Substitutions in a minibinder against a bacterial chagasin domain protein

The target is a bacterial protein containing a chagasin domain (proteinase inhibitor family I42), and the sequence here may be just one domain of it. The site is mostly loops, with some strand and helix residues. The binder is a 75-residue helical minibinder.

Target sequence: MDNATHHFEQSHFGTLHEVGLYDEVSIELLEYATAGFRWEITYESPEAVEVIDSEYVPPESDAAGAAGLRRFRLRLVREGHVRLALQMICPFRKDDPPAASGTIELQVRP

Starting binder: SEVEKARRRLEALRQQYEELQRIEESILRHLAEEEDDEELRAKARRELAGLRPNMRETKRQLDEAEEEYERALAQ

Folding the sequences together gives this model.
């Protein structure tokens, strides 16, 4: 039985999903990197999640300020409830509020 | 349903436009705070110049989505 890959985007914020142990999770979000903003994930239980990678795909347009795509790839390595908190922040202006934020919740089953 | 599809598109565009407004506010705040550092000010101006075409296009799409939603409700 092959492990599944689950695809999420910003429209899935605030939702709860059942997933299998050792499944992969791909989260794709619009990111305004040329304005200095990037998505970050905070993990309630970091030991439950293995980060595979974080990749930025630039927009096809050459226009400065066009949104690109941030892709996080994770593997679920512990059973139970996993909460992913996501914020698009500017790391160089830490006092500024996030431009966007949300959560994705997972129930990881064997 | 066509009403639900129009509603979801409208909500997504509103959210996207609000995100862009928050980004713009961050850049403008930074520009106001960094009066003495011309390199940082120049960077902030380039960020605004790149952001504002995106804001205008998003606003245009938002206006279209509002009209589509109102039209769908009228059926």

Binder helix 1 starts out against target Q10, Y32, F37, R93, D96, A99 and A100, while helix 2 reaches A35, G65 and R93. Every structure here is computed, and every statement about binding rests on a prediction rather than a measurement. Each variant is built on the running best and compared with it, and substitutions always refer to the binder.

1. E47→V gives a predicted loss. The helix 2 glutamate packs against target A35 and forms a salt bridge with R93. Valine is shorter and uncharged, so it cannot make that bridge, but the complex is modelled too uncertainly to confirm the cause.

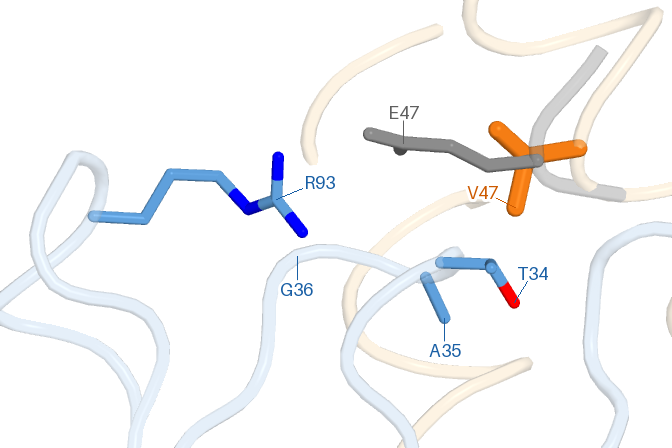
E47→V near target A35, G36 and R93, with the old side chain in gray, the new one in orange and target residues in blue. The close-ups each come from a single predicted structure, whose polar contacts are dashed; the text counts only contacts that most of the models share.

2. Q15→T + R22→M + S26→W is predicted to bind far more weakly. On helix 1, Q15 grazes target Q10, R22 hydrogen-bonds to the A99 backbone, and S26 rests on F37 while bonding to R93 and D96. Methionine cannot replace arginine's bond and tryptophan may be too bulky, but no reliable pose emerges and no substitution is isolated.

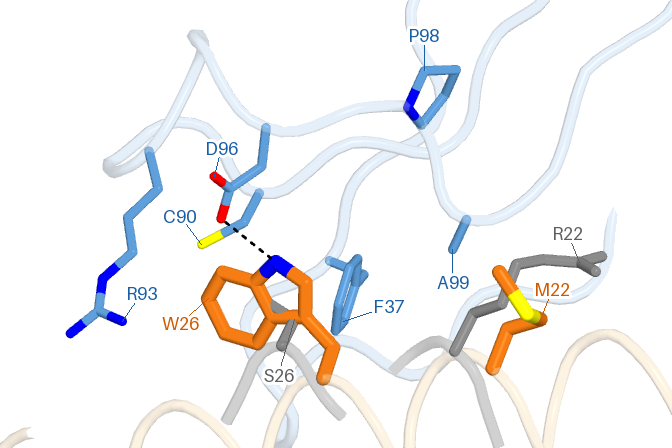
S26→W and R22→M beside target F37, R93, D96 and A99.

3. G50→D ranks about the same. The helix 2 glycine only brushes target A64, G65 and A66. The aspartate bonds to G65 backbone to backbone, so its carboxylate appears to add little. The starting design remains the running best.

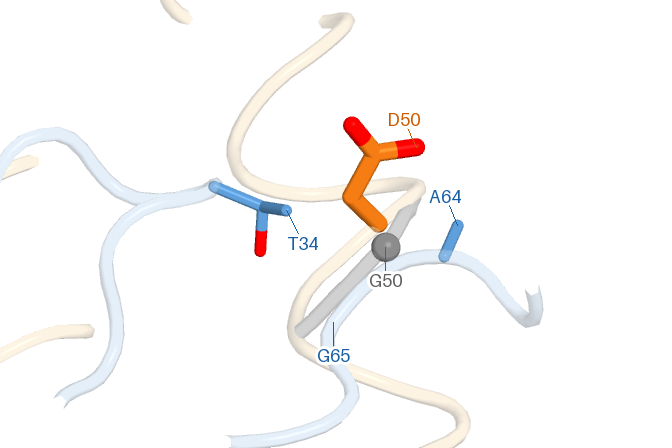
G50→D with target T34, A64 and G65.

4. S26→E brings a large predicted loss, with no dependable binding geometry. Serine's small hydroxyl bonds to both target R93 and D96. Glutamate might suit the arginine, but it probably crowds the space beside F37 and repels the aspartate.

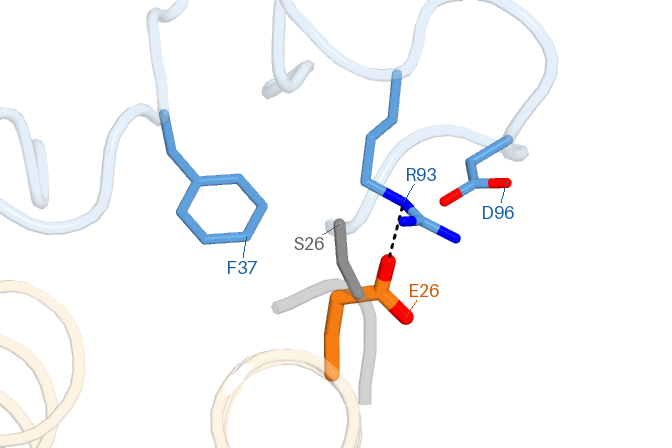
S26→E among target F37, R93 and D96.

5. E19→F + L20→M + I27→E is a much poorer predicted binder. In helix 1, E19 bonds to target Q10 and lies on A100, L20 packs against Y32, and I27 lightly touches A35 and R93. The variant adds an aromatic ring, a more flexible chain and a charge, but its placement is too uncertain to say which matters.

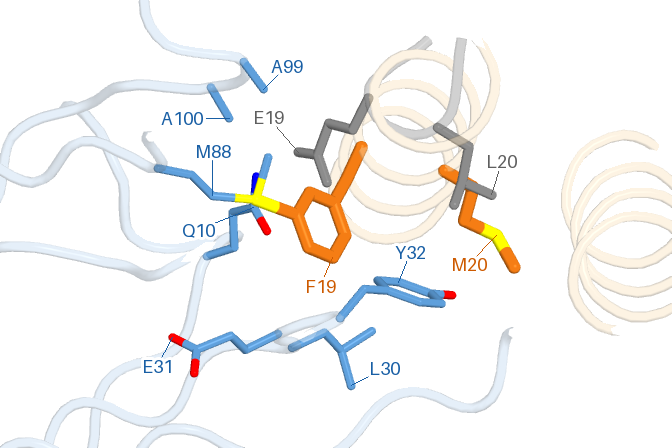
E19→F and L20→M near target Q10, Y32, A99 and A100.

6. L20→A + S26→N + I27→V ranks far worse. Alanine gives up most of the side chain that covers target Y32, asparagine enlarges the residue beside F37, and valine trims a marginal contact. Lost packing and crowding are both plausible, though there is no trustworthy model to check.

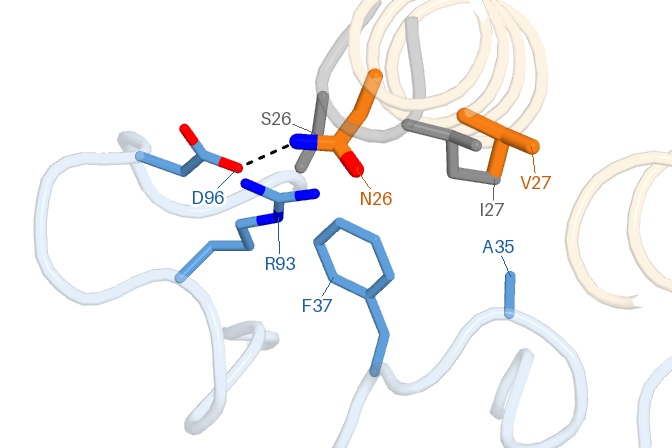
S26→N and I27→V by target A35, F37, R93 and D96.

7. R29→M alone produces a large predicted loss. The helix 1 arginine forms a salt bridge with target D96, and methionine offers a long chain without the charge. The variant cannot be placed reliably, but the result suggests that this charge pair matters.

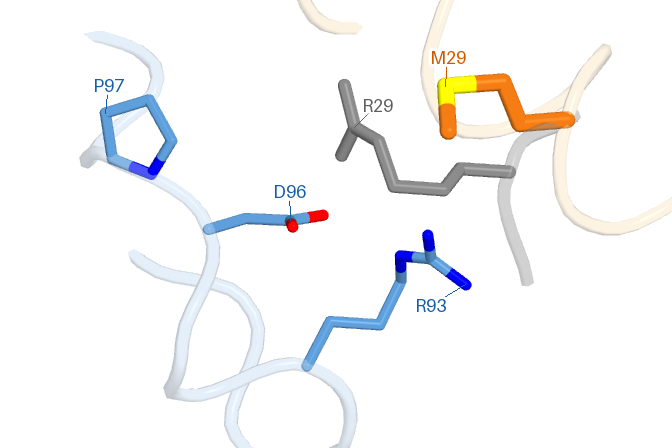
R29→M next to target R93, D96 and P97.

8. S26→D is predicted to bind much more weakly, again without a credible pose. Aspartate is shorter than glutamate, yet it still replaces serine's hydroxyl with a negative charge near target D96. Every replacement tried here is also larger than serine, so size may matter as well.

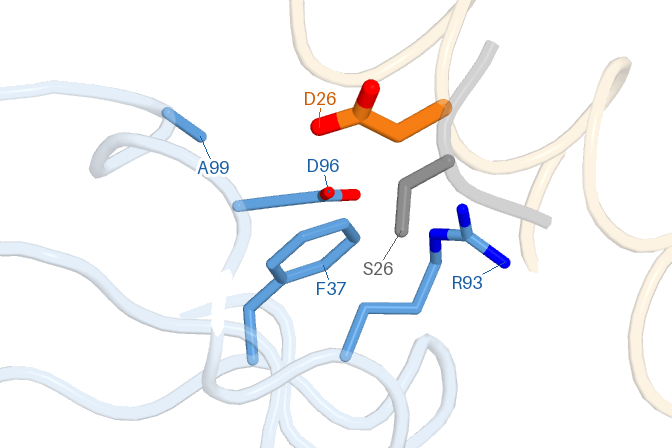
S26→D with target F37, R93, D96 and A99.

9. E19→T yields a predicted gain and becomes the running best. Threonine gives up glutamate's contacts with target Q10 and A100 and packs against Y32 and A99. Binder Q16 now rests on target L30, while binder R22 loses its bond to the A99 backbone. A compact, uncharged side chain seems to suit this largely nonpolar patch.

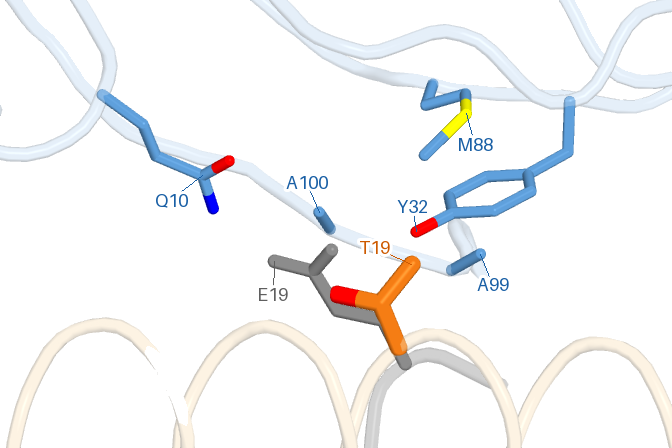
E19→T amid target Q10, Y32, M88, A99 and A100.

10. E47→W ranks far worse. In the current model, glutamate simply packs against target A35, with no salt bridge. Tryptophan keeps that contact and adds G36, so the contacts do not explain the drop.

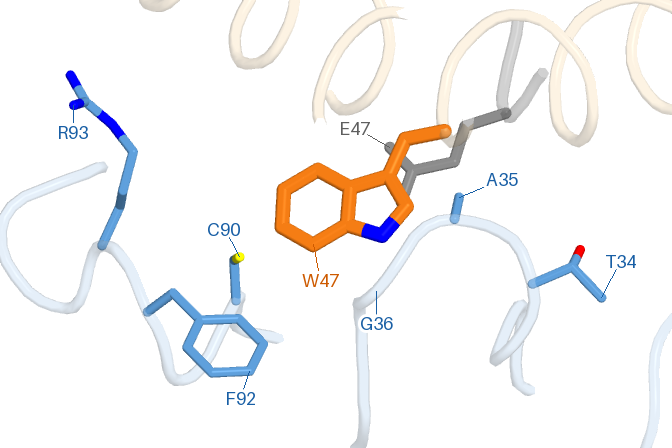
E47→W facing target A35, G36, F92 and R93.

11. E57→Y is a far better predicted binder and takes over as the running best. The helix 2 glutamate has no lasting target contact, whereas tyrosine lies on G65 and A66. Such small residues leave the loop backbone exposed, which probably suits a flat ring. Binder N54 gains packing on target Y32 and G65, and binder R22 recovers its A99 bond, although binder T19 and I23 slip off Y32.

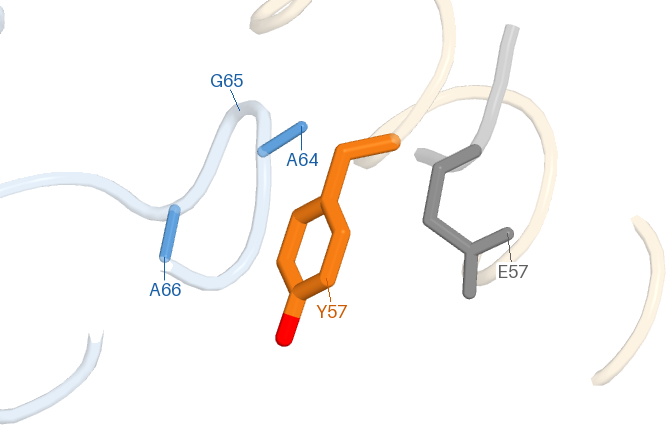
E57→Y alongside target A64, G65 and A66.

12. E47→W, on this new background, gives a large predicted loss. Glutamate only skims target T34 and A35, while tryptophan covers A35, G36, C90 and F92. Binder L51 gains packing on A35, and target R93 switches its hydrogen bond from binder S26 to H30. The broader contact offers no clear reason for the result.

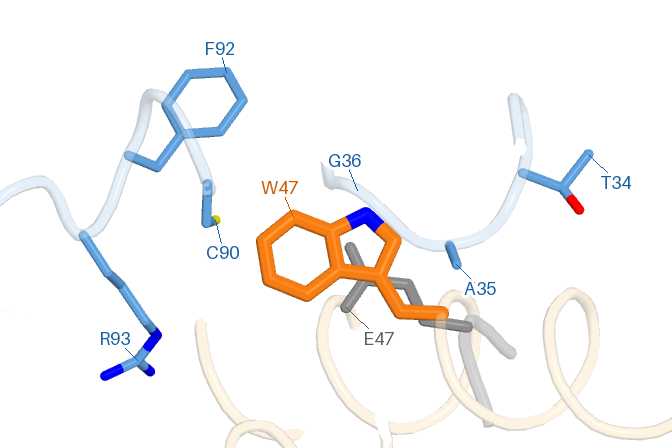
E47→W against target A35, G36, C90 and F92.

13. K43→M + L51→A + N54→H is predicted to bind more tightly, and all three helix 2 substitutions join the running best. Methionine packs against target F92, where lysine had no steady partner. Alanine, like leucine, hardly touches A35. Histidine keeps asparagine's contacts with Y32 and G65 and adds a hydrogen bond to T34. Binder G50 gains a backbone bond to T34, while binder S26 lets go of F37 and R93. The new packing and bonds may explain the gain, but no single substitution can be credited.

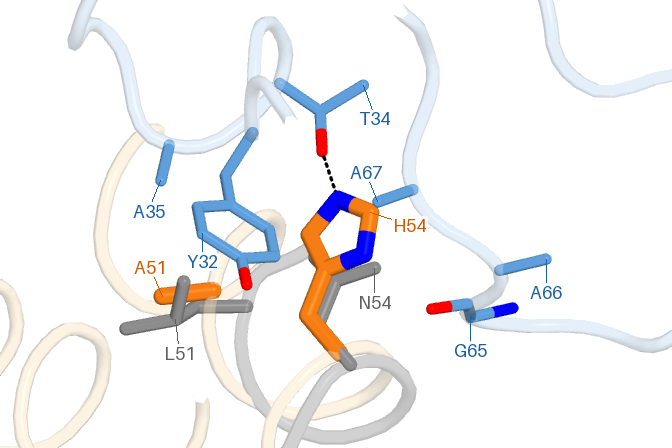
N54→H and L51→A near target Y32, T34, A35 and G65.

14. E47→W now leaves the ranking essentially unchanged, so glutamate stays. Tryptophan keeps the packing on target A35 and G36 and adds C90 and F92, but gives up a salt bridge to R93. Binder E33 pairs with R93 instead, binder R29 comes unfavorably close to that same positive charge, and binder S26 returns to F37. These effects may offset one another, though why the background matters so much is unclear.

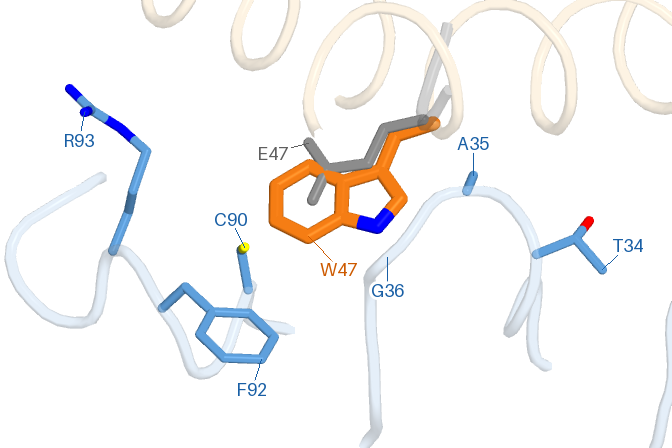
E47→W with target A35, C90, F92 and R93.

15. L20→I + A51→V + Y57→V is a much poorer predicted binder. Isoleucine still packs on target Y32, and valine 51 presses more firmly on A35. Valine 57 reaches only G65, where tyrosine spans A63, G65 and A66. New packing of binder S26 on F37 and binder P53 on A64 does not compensate. Losing the ring is a likely cause, given variant 11, but it is not isolated here.

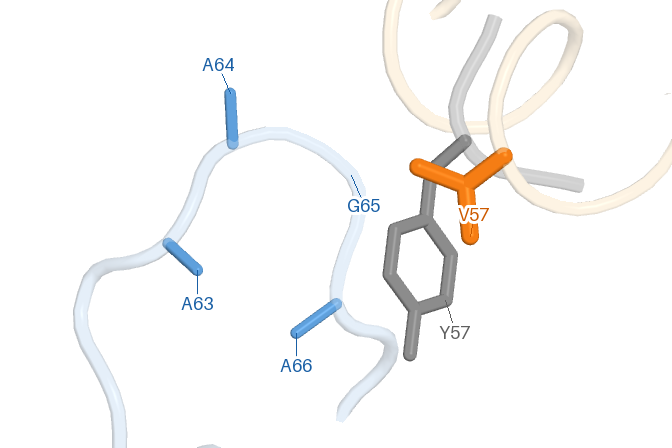
Y57→V beside target A63, G65 and A66.

16. G50→I ranks far worse. Isoleucine packs against target T34, but the backbone bond that glycine made to it disappears, as does the bond from binder H54. Binder S26 regains F37 and R93. Aspartate was tolerated before the T34 bonds formed, so the branched side chain may be blocking a close approach that this design relies on.

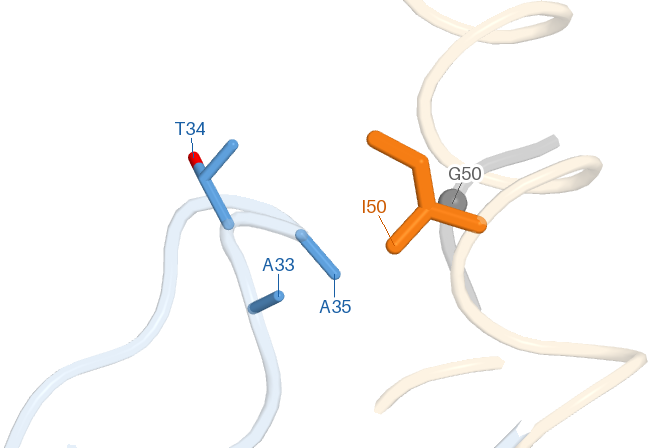
G50→I at target A33, T34 and A35.

The best design overall is variant 13, which carries E19→T + K43→M + L51→A + N54→H + E57→Y. It ranks far better than the start, and its interface is predicted with confidence.

Final binder: SEVEKARRRLEALRQQYETLQRIEESILRHLAEEEDDEELRAMARRELAGARPHMRYTKRQLDEAEEEYERALAQ

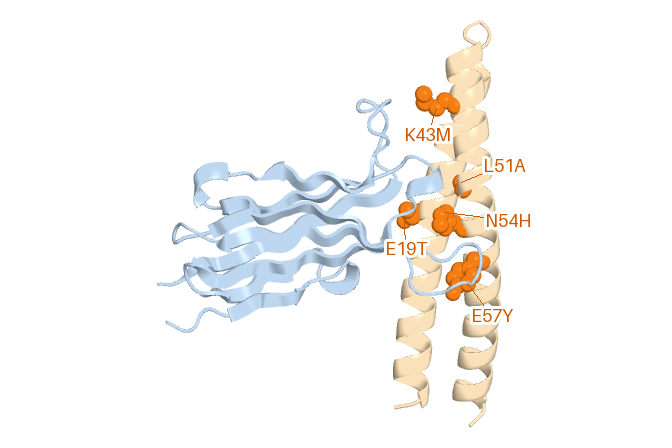
The final complex, with the target in pale blue, the binder in pale orange and side chains that differ from the start as orange spheres.

On helix 1, the predictions favor a compact threonine at 19 against target M88 and A99, with nonpolar L20 and I23 covering Y32 and I23 also reaching F37. Arginine at 29 pairs with target D96, supported by binder H30 bonding to R93 and D96 and binder R22 bonding to the A99 backbone. Serine is favored at 26, although its own contacts fade in the final model.

On helix 2, the clearest predicted benefit comes from an aromatic ring at 57 over the target's A63–A66 loop. Glycine at 50 and histidine at 54 bond to target T34, and methionine at 43 meets F92, though M43, A51 and H54 are supported only as a set. Glutamate at 47, near target A35 and R93, is never bettered.

The predictions argue against acidic or larger residues at 26, removing the charge at 29, valine at 47 and a bulky branched residue at 50. Tryptophan at 47 at best breaks even, despite covering more of the target.